User: What is the target?

Expert: It is a DUF2087 domain-containing protein from Sphingomonadaceae, possibly just one domain of it.

User: Here are the starting sequences.

Target: MYADELQQELLALDTVLQDREVNRNERATILIAECLGSGPMPGPEIIDRLHQLGFNRRHVGIRLERDRGGPWRRTDDGHYQLNP

Minibinder, 94 residues: NKKKLSKEEREKIRKILEELGELGEKYADENGPKFKALVKIVKRFAKEDDEDDPITIDTVELLIDLLAKRMSEKGLDADAFKKEMYEIVNNNLQ

Computed backbone of the complex, before any changes:
Amino acid sequence: MYADELQQELLALDTVLQDREVNRNERATILIAECLGSGPMPGPEIIDRLHQLGFNRRHVGIRLERDRGGPWRRTDDGHYQLNP
Amino acid sequence: NKKKLSKEEREKIRKILEELGELGEKYADENGPKFKALVKIVKRFAKEDDEDDPITIDTVELLIDLLAKRMSEKGLDADAFKKEMYEIVNNNLQ
């Protein structure tokens, strides 16, 4: 269970996203980018953090792969990171 | 209840996002990685054309607010930045 400062920021951000009626796919994309904004992160950690917010784990995995090559990439060690 | 958008409305929003992304790139070096992440998301959304889950103007305004927040956290002129962003929005909604 994550309760660090990042997780608090993710929850606050997602609350705003829901209040603004941002669709679930866009919410996931924005929240993943927020996770990666401070550096690379393992895929399982990204999935767990979003799952803690109420996202389906498989759905998050699908979003990670769908946008791979756009805003982020996956390295051989299983970390994701933003593209330059 | 999701808002339905016409093809023309979706195209305007994608054009707005494209122009916002270009503007965001100009400020990226002054800011930092979280700002750059948002700019990449704006550019990614500019390529979305999902009739069933369209990107709305509310999402555009949220992205502007998030970018401006990052500007403010760096002590940069977030108000001037928001004015530039909203000029793009207003010019494309005419």

Where does the binder sit?

Expert: Mainly against target helices carrying L17, R20, E26, T29, I30, E34 and D67, with loops at N23, P71 and P84 and a strand at L82. All structures and binding outcomes here are computed, and none are measured.

User: Can I order the binder mutation I41→E without worrying about losing binding?

Expert: No, predicted binding drops. In the binder's second helix, I41 packs against target T29, A33 and P71. Glutamate holds no steady contact and the pose changes, probably because a charge suits this largely nonpolar patch poorly.

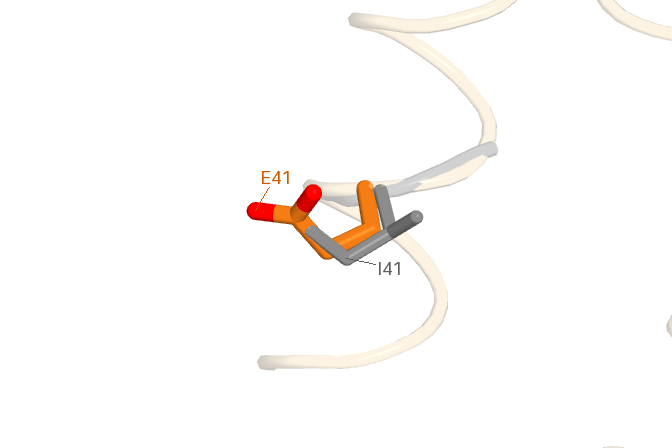
I41→E with the old binder overlaid on the new pose, old side chain gray and new orange; target residues, otherwise blue, are too distant to draw. Each close-up shows one of several predicted models, with close polar atoms joined by dashes; some don't hold up in repeat predictions, and the text doesn't count them.

User: What happens to binding with R44→K?

Expert: It probably stays level. Lysine still touches target D67 but loses the salt bridge and the contact with P71. It also escapes the like charge of target R66, which may compensate. The starting design stays.

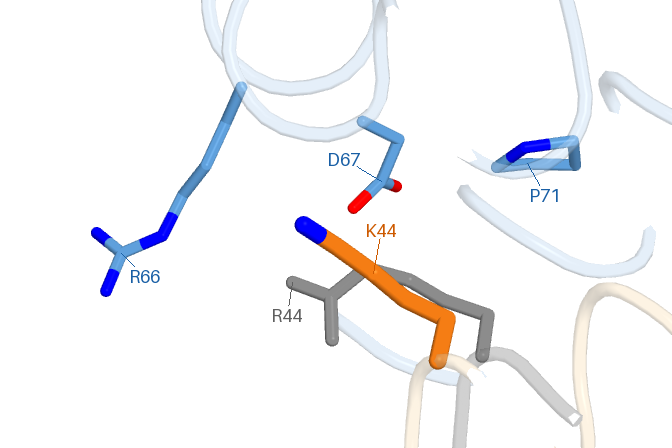
R44→K beside target R66, D67 and P71.

User: Could I41→L with D53→Q weaken the interaction?

Expert: Yes, the prediction is weaker. Leucine reaches target T29 and I30 but leaves A33 and P71. In the binder's loop, glutamine still touches target N23 but loses the backbone hydrogen bond. Either mutation could be responsible.

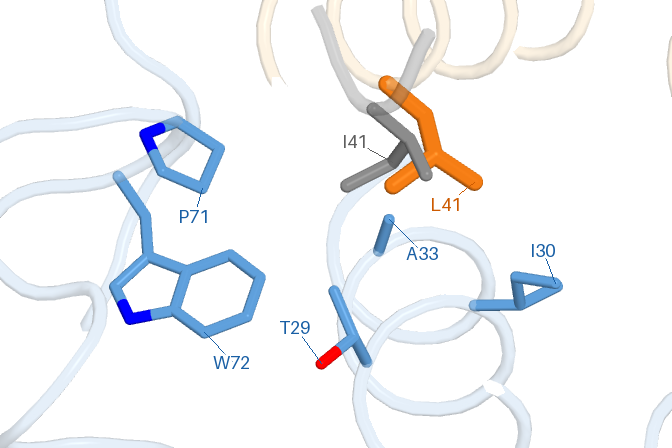
I41→L among target T29, I30, A33, P71 and W72.

User: True or false: P33→E with A37→P strengthens binding.

Expert: False; modelled binding gets weaker. Binder position 33 only grazes the target either way, and position 37 still rests on target L82, but binder T59 loses its hydrogen bond to target E26. A new proline may strain the second helix, though the two mutations cannot be separated.

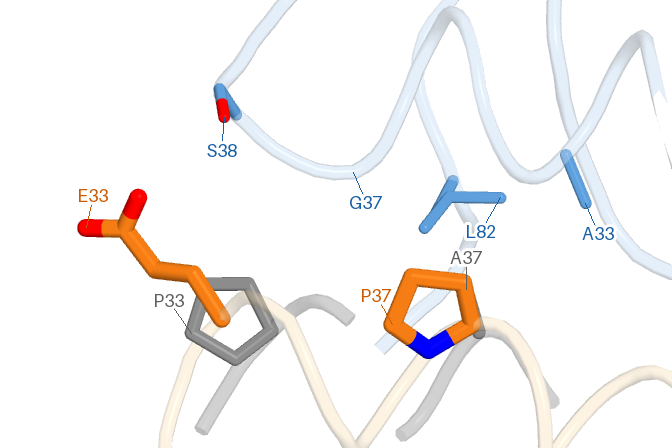
P33→E and A37→P near target A33, G37, S38 and L82.

User: Can I safely order I41→Q?

Expert: No, predicted binding falls sharply, and the binder has no reliable placement. Glutamine is neutral, so the patch at target T29, A33 and P71 seems to disfavor polarity as well as charge.

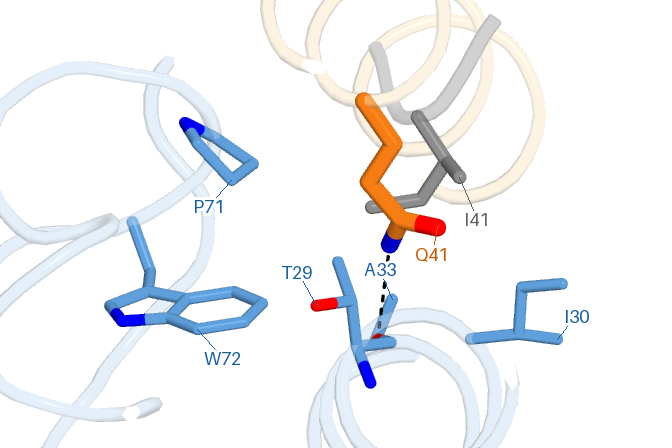
I41→Q with target T29, I30, A33, P71 and W72.

User: What does K40→F do to binding?

Expert: It probably deteriorates. Binder K40 touches target P71 and hydrogen-bonds to the backbone of N83 and P84. Phenylalanine lies against target G70 and P71 but cannot make those bonds. Binder K34 also loses its salt bridges to target E9 and E34.

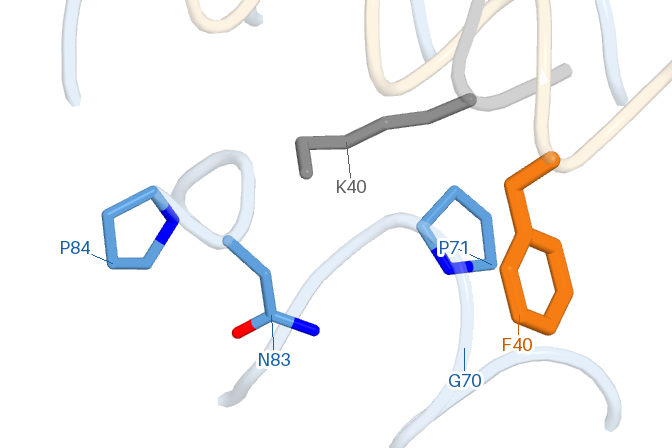
K40→F beside target G70, P71, N83 and P84.

User: Could K36→R weaken the interaction?

Expert: Unlikely; it should strengthen it, making this the best design so far. The lysine has no steady contact, and arginine only brushes target P84, which explains little. The gain may come from elsewhere: binder E48 and E61 form salt bridges with target R63 and R20, although some other contacts disappear.

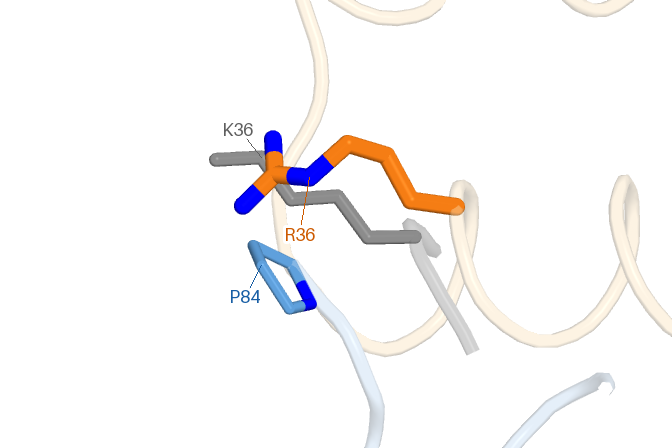
K36→R near target P84.

User: True or false: adding A37→K strengthens binding.

Expert: False; predicted binding is much weaker, with no dependable pose. The alanine sits against target L82, where a long, charged side chain probably lacks room.

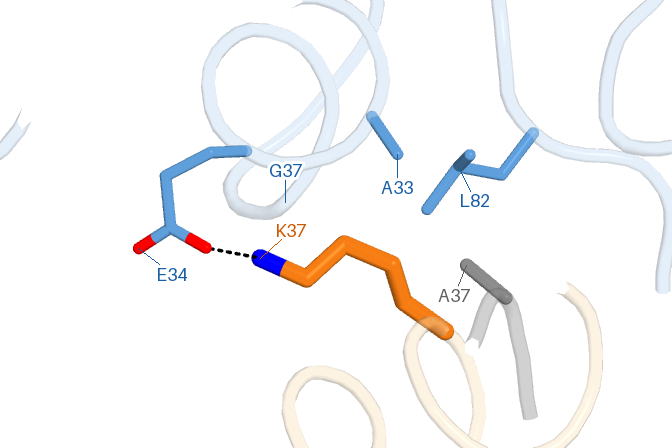
A37→K with target A33, E34, G37 and L82.

User: Can I order L62→V without losing binding?

Expert: Yes, binding should improve, and this becomes the best design so far. In the binder's third helix, leucine touches target L17, whereas valine lies against R20. The shorter nonpolar side chain may let the binder settle differently: its D53 and P54 gain hydrogen bonds to target N23, and its R36 now rests on target P84.

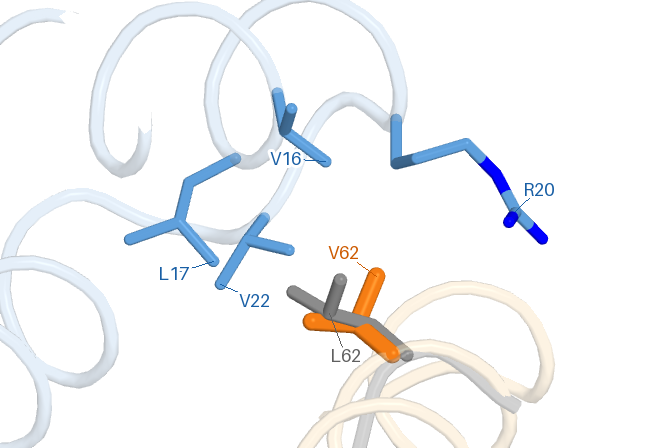
L62→V among target V16, L17, R20 and V22.

User: How does binding respond to N1→R?

Expert: It probably stays level, so the mutation is not kept. The asparagine at the binder's tip hydrogen-bonds to target E21, while arginine finds no steady partner. That bond appears dispensable.

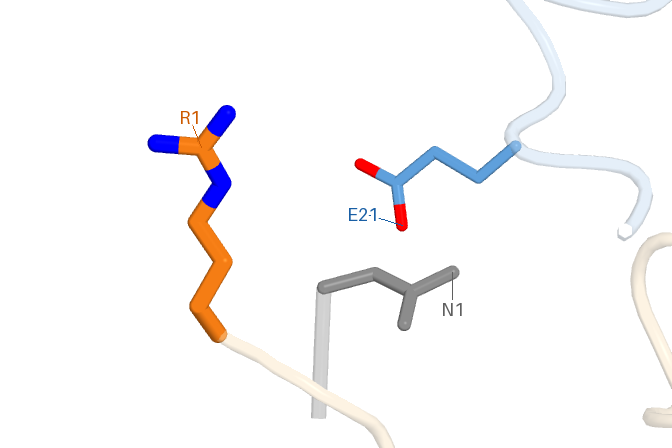
N1→R near target E21.

User: Could I41→T weaken the interaction?

Expert: Yes, it likely does. Threonine touches target I30 but gives up T29 and P71, and new salt bridges from binder K34 do not make up the difference. It branches like isoleucine but is smaller and polar, so it probably covers the patch less well.

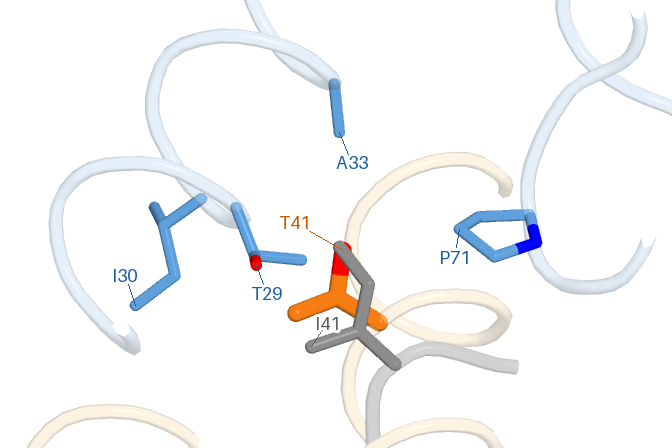
I41→T among target T29, I30, A33 and P71.

User: True or false: V62→D strengthens binding.

Expert: False; computed binding is far weaker, and no convincing pose emerges. Aspartate might seem a natural partner for target R20, but valine probably uses the nonpolar stem of that arginine, near L17 and V22, where burying a charge would be costly.

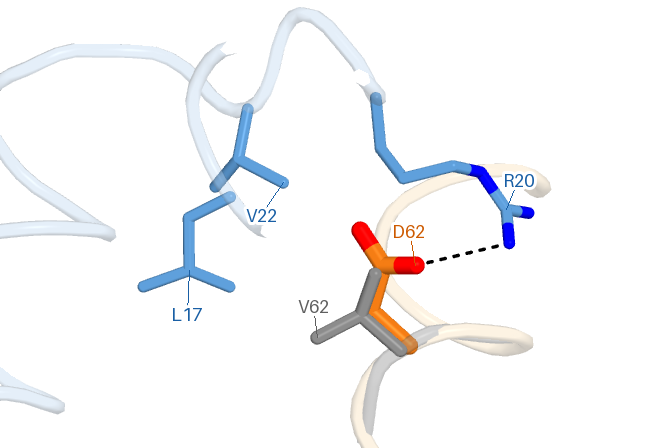
V62→D with target L17, R20 and V22.

User: Can I order K34→R with I55→T and keep binding?

Expert: Yes, binding should improve, and both carry into the best design so far. Arginine keeps the contact with target G37 and adds a salt bridge to target E34. In the binder's loop, threonine still packs against target E26 and adds a hydrogen bond that isoleucine cannot make. Binder T59 bonds to that glutamate too. Neither mutation can take the credit alone.

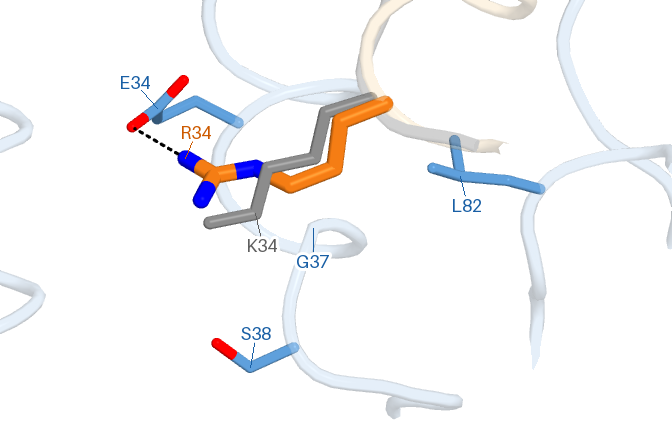
K34→R beside target E34, G37, S38 and L82.

User: What happens to binding with N1→L?

Expert: It is expected to stay level. Neither residue holds a steady target contact in this version of the binder, so the mutation is left out.

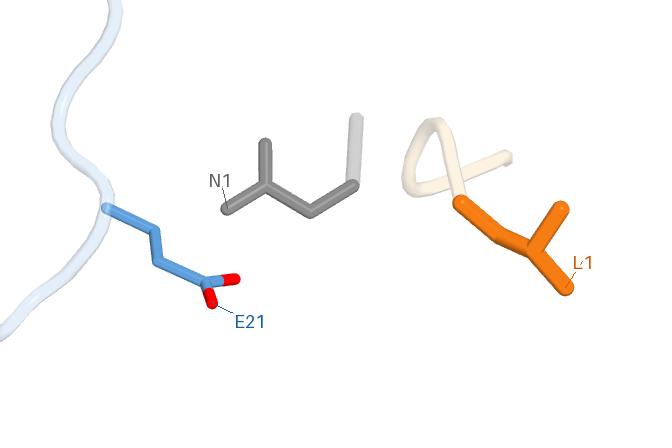
N1→L near target E21.

User: Could R70→K weaken the interaction?

Expert: Unlikely; it should stay similar. Either side chain forms a salt bridge from the third helix to target E34, suggesting that the positive charge is what matters. Binder R70 stays.

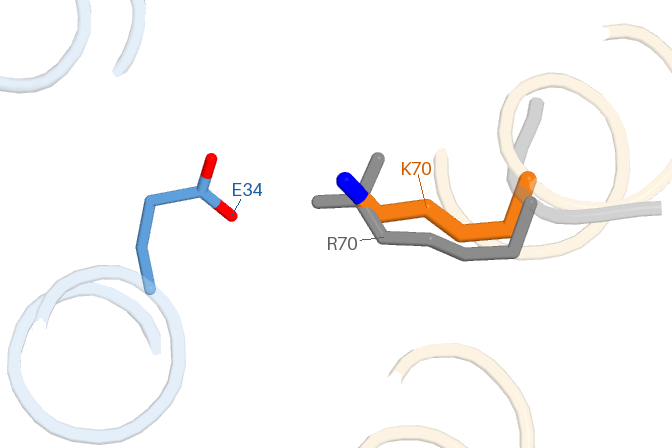
R70→K beside target E34.

User: True or false: K40→R strengthens binding.

Expert: False; predicted binding is essentially unchanged. Arginine keeps the contacts with target G70, P71 and N83 and adds hydrogen bonds to the backbone of N83 and P84. Both long, basic residues seem to suit this loop, and lysine remains.

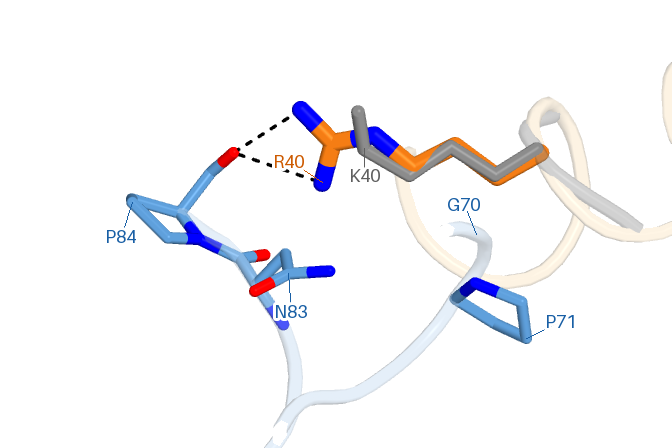
K40→R beside target G70, P71, N83 and P84.

User: Can I order N1→D with D53→N without losing binding?

Expert: Yes, binding should hold steady, though neither is adopted. Binder position 1 still has no stable partner. At 53, asparagine keeps the packing and backbone hydrogen bond with target N23, so these apparently need no negative charge.

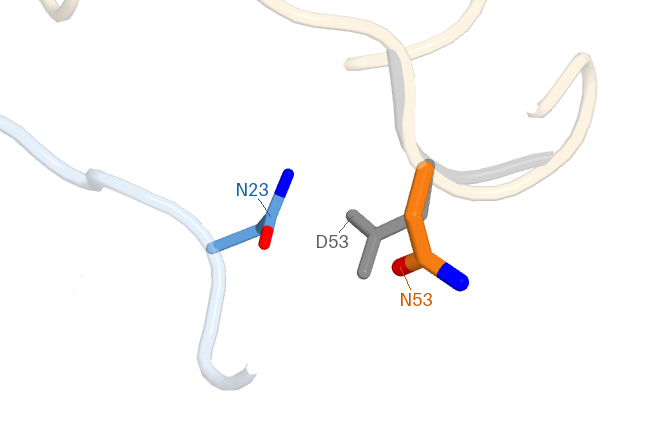
D53→N beside target N23.

User: What becomes of binding with F45→L and L63→M?

Expert: It probably stays level. Binder F45 spans target E26, T29 and I30, while leucine reaches only E26. Methionine at 63 keeps the contact with target I30. Gains elsewhere, such as binder V62 meeting target V22, may offset the loss. The pair is not carried forward.

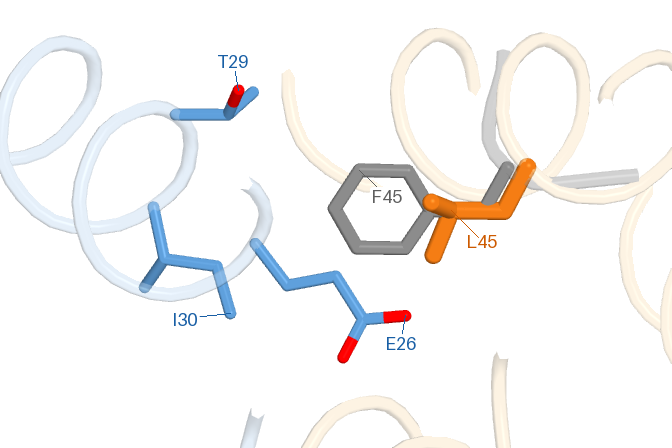
F45→L near target E26, T29 and I30.

User: Could R44→K weaken the best design so far?

Expert: Unlikely; it should stay similar. Here lysine preserves both the salt bridge to target D67 and the hydrogen bond to the backbone of target R66. Arginine stays.

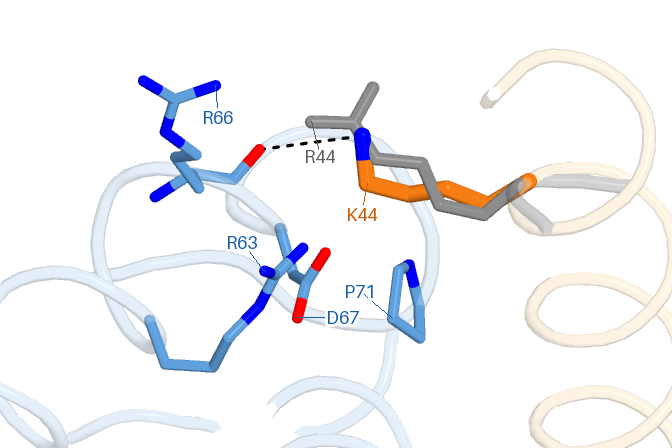
R44→K with target R63, R66, D67 and P71.

User: Which design is best overall?

Expert: The one carrying K34→R, K36→R, I55→T and L62→V. It is predicted to bind far better than the start, with a confidently modelled interface.

Final sequence: NKKKLSKEEREKIRKILEELGELGEKYADENGPRFRALVKIVKRFAKEDDEDDPTTIDTVEVLIDLLAKRMSEKGLDADAFKKEMYEIVNNNLQ

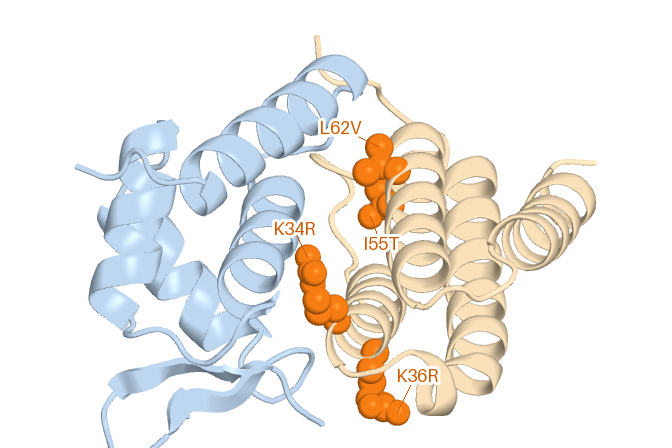
The final complex, target pale blue and binder pale orange, with changed side chains as orange spheres.

User: What does this target want from a binder?

Expert: The predictions favor a nonpolar center: binder I41 against target T29, I30 and P71, flanked by F45 and L63, with small A37 on target L82 and compact V62 against target R20.

Around it, they favor complementary charges: basic binder residues at 34 and 70 for target E34 and at 44 for D67, and acidic ones at 48 for target R63 and at 58 and 61 for R20. Arginine suits binder position 36, near target P84, and lysine or arginine suits 40. Binder T55 and T59 hydrogen-bond to target E26, while aspartate or asparagine at 53 meets target N23.

The predictions argue against polar residues at binder position 41, lysine at 37, aspartate at 62 and phenylalanine at 40. Leucine at 41 and proline at 37 are also suspect, though each appears only alongside another mutation.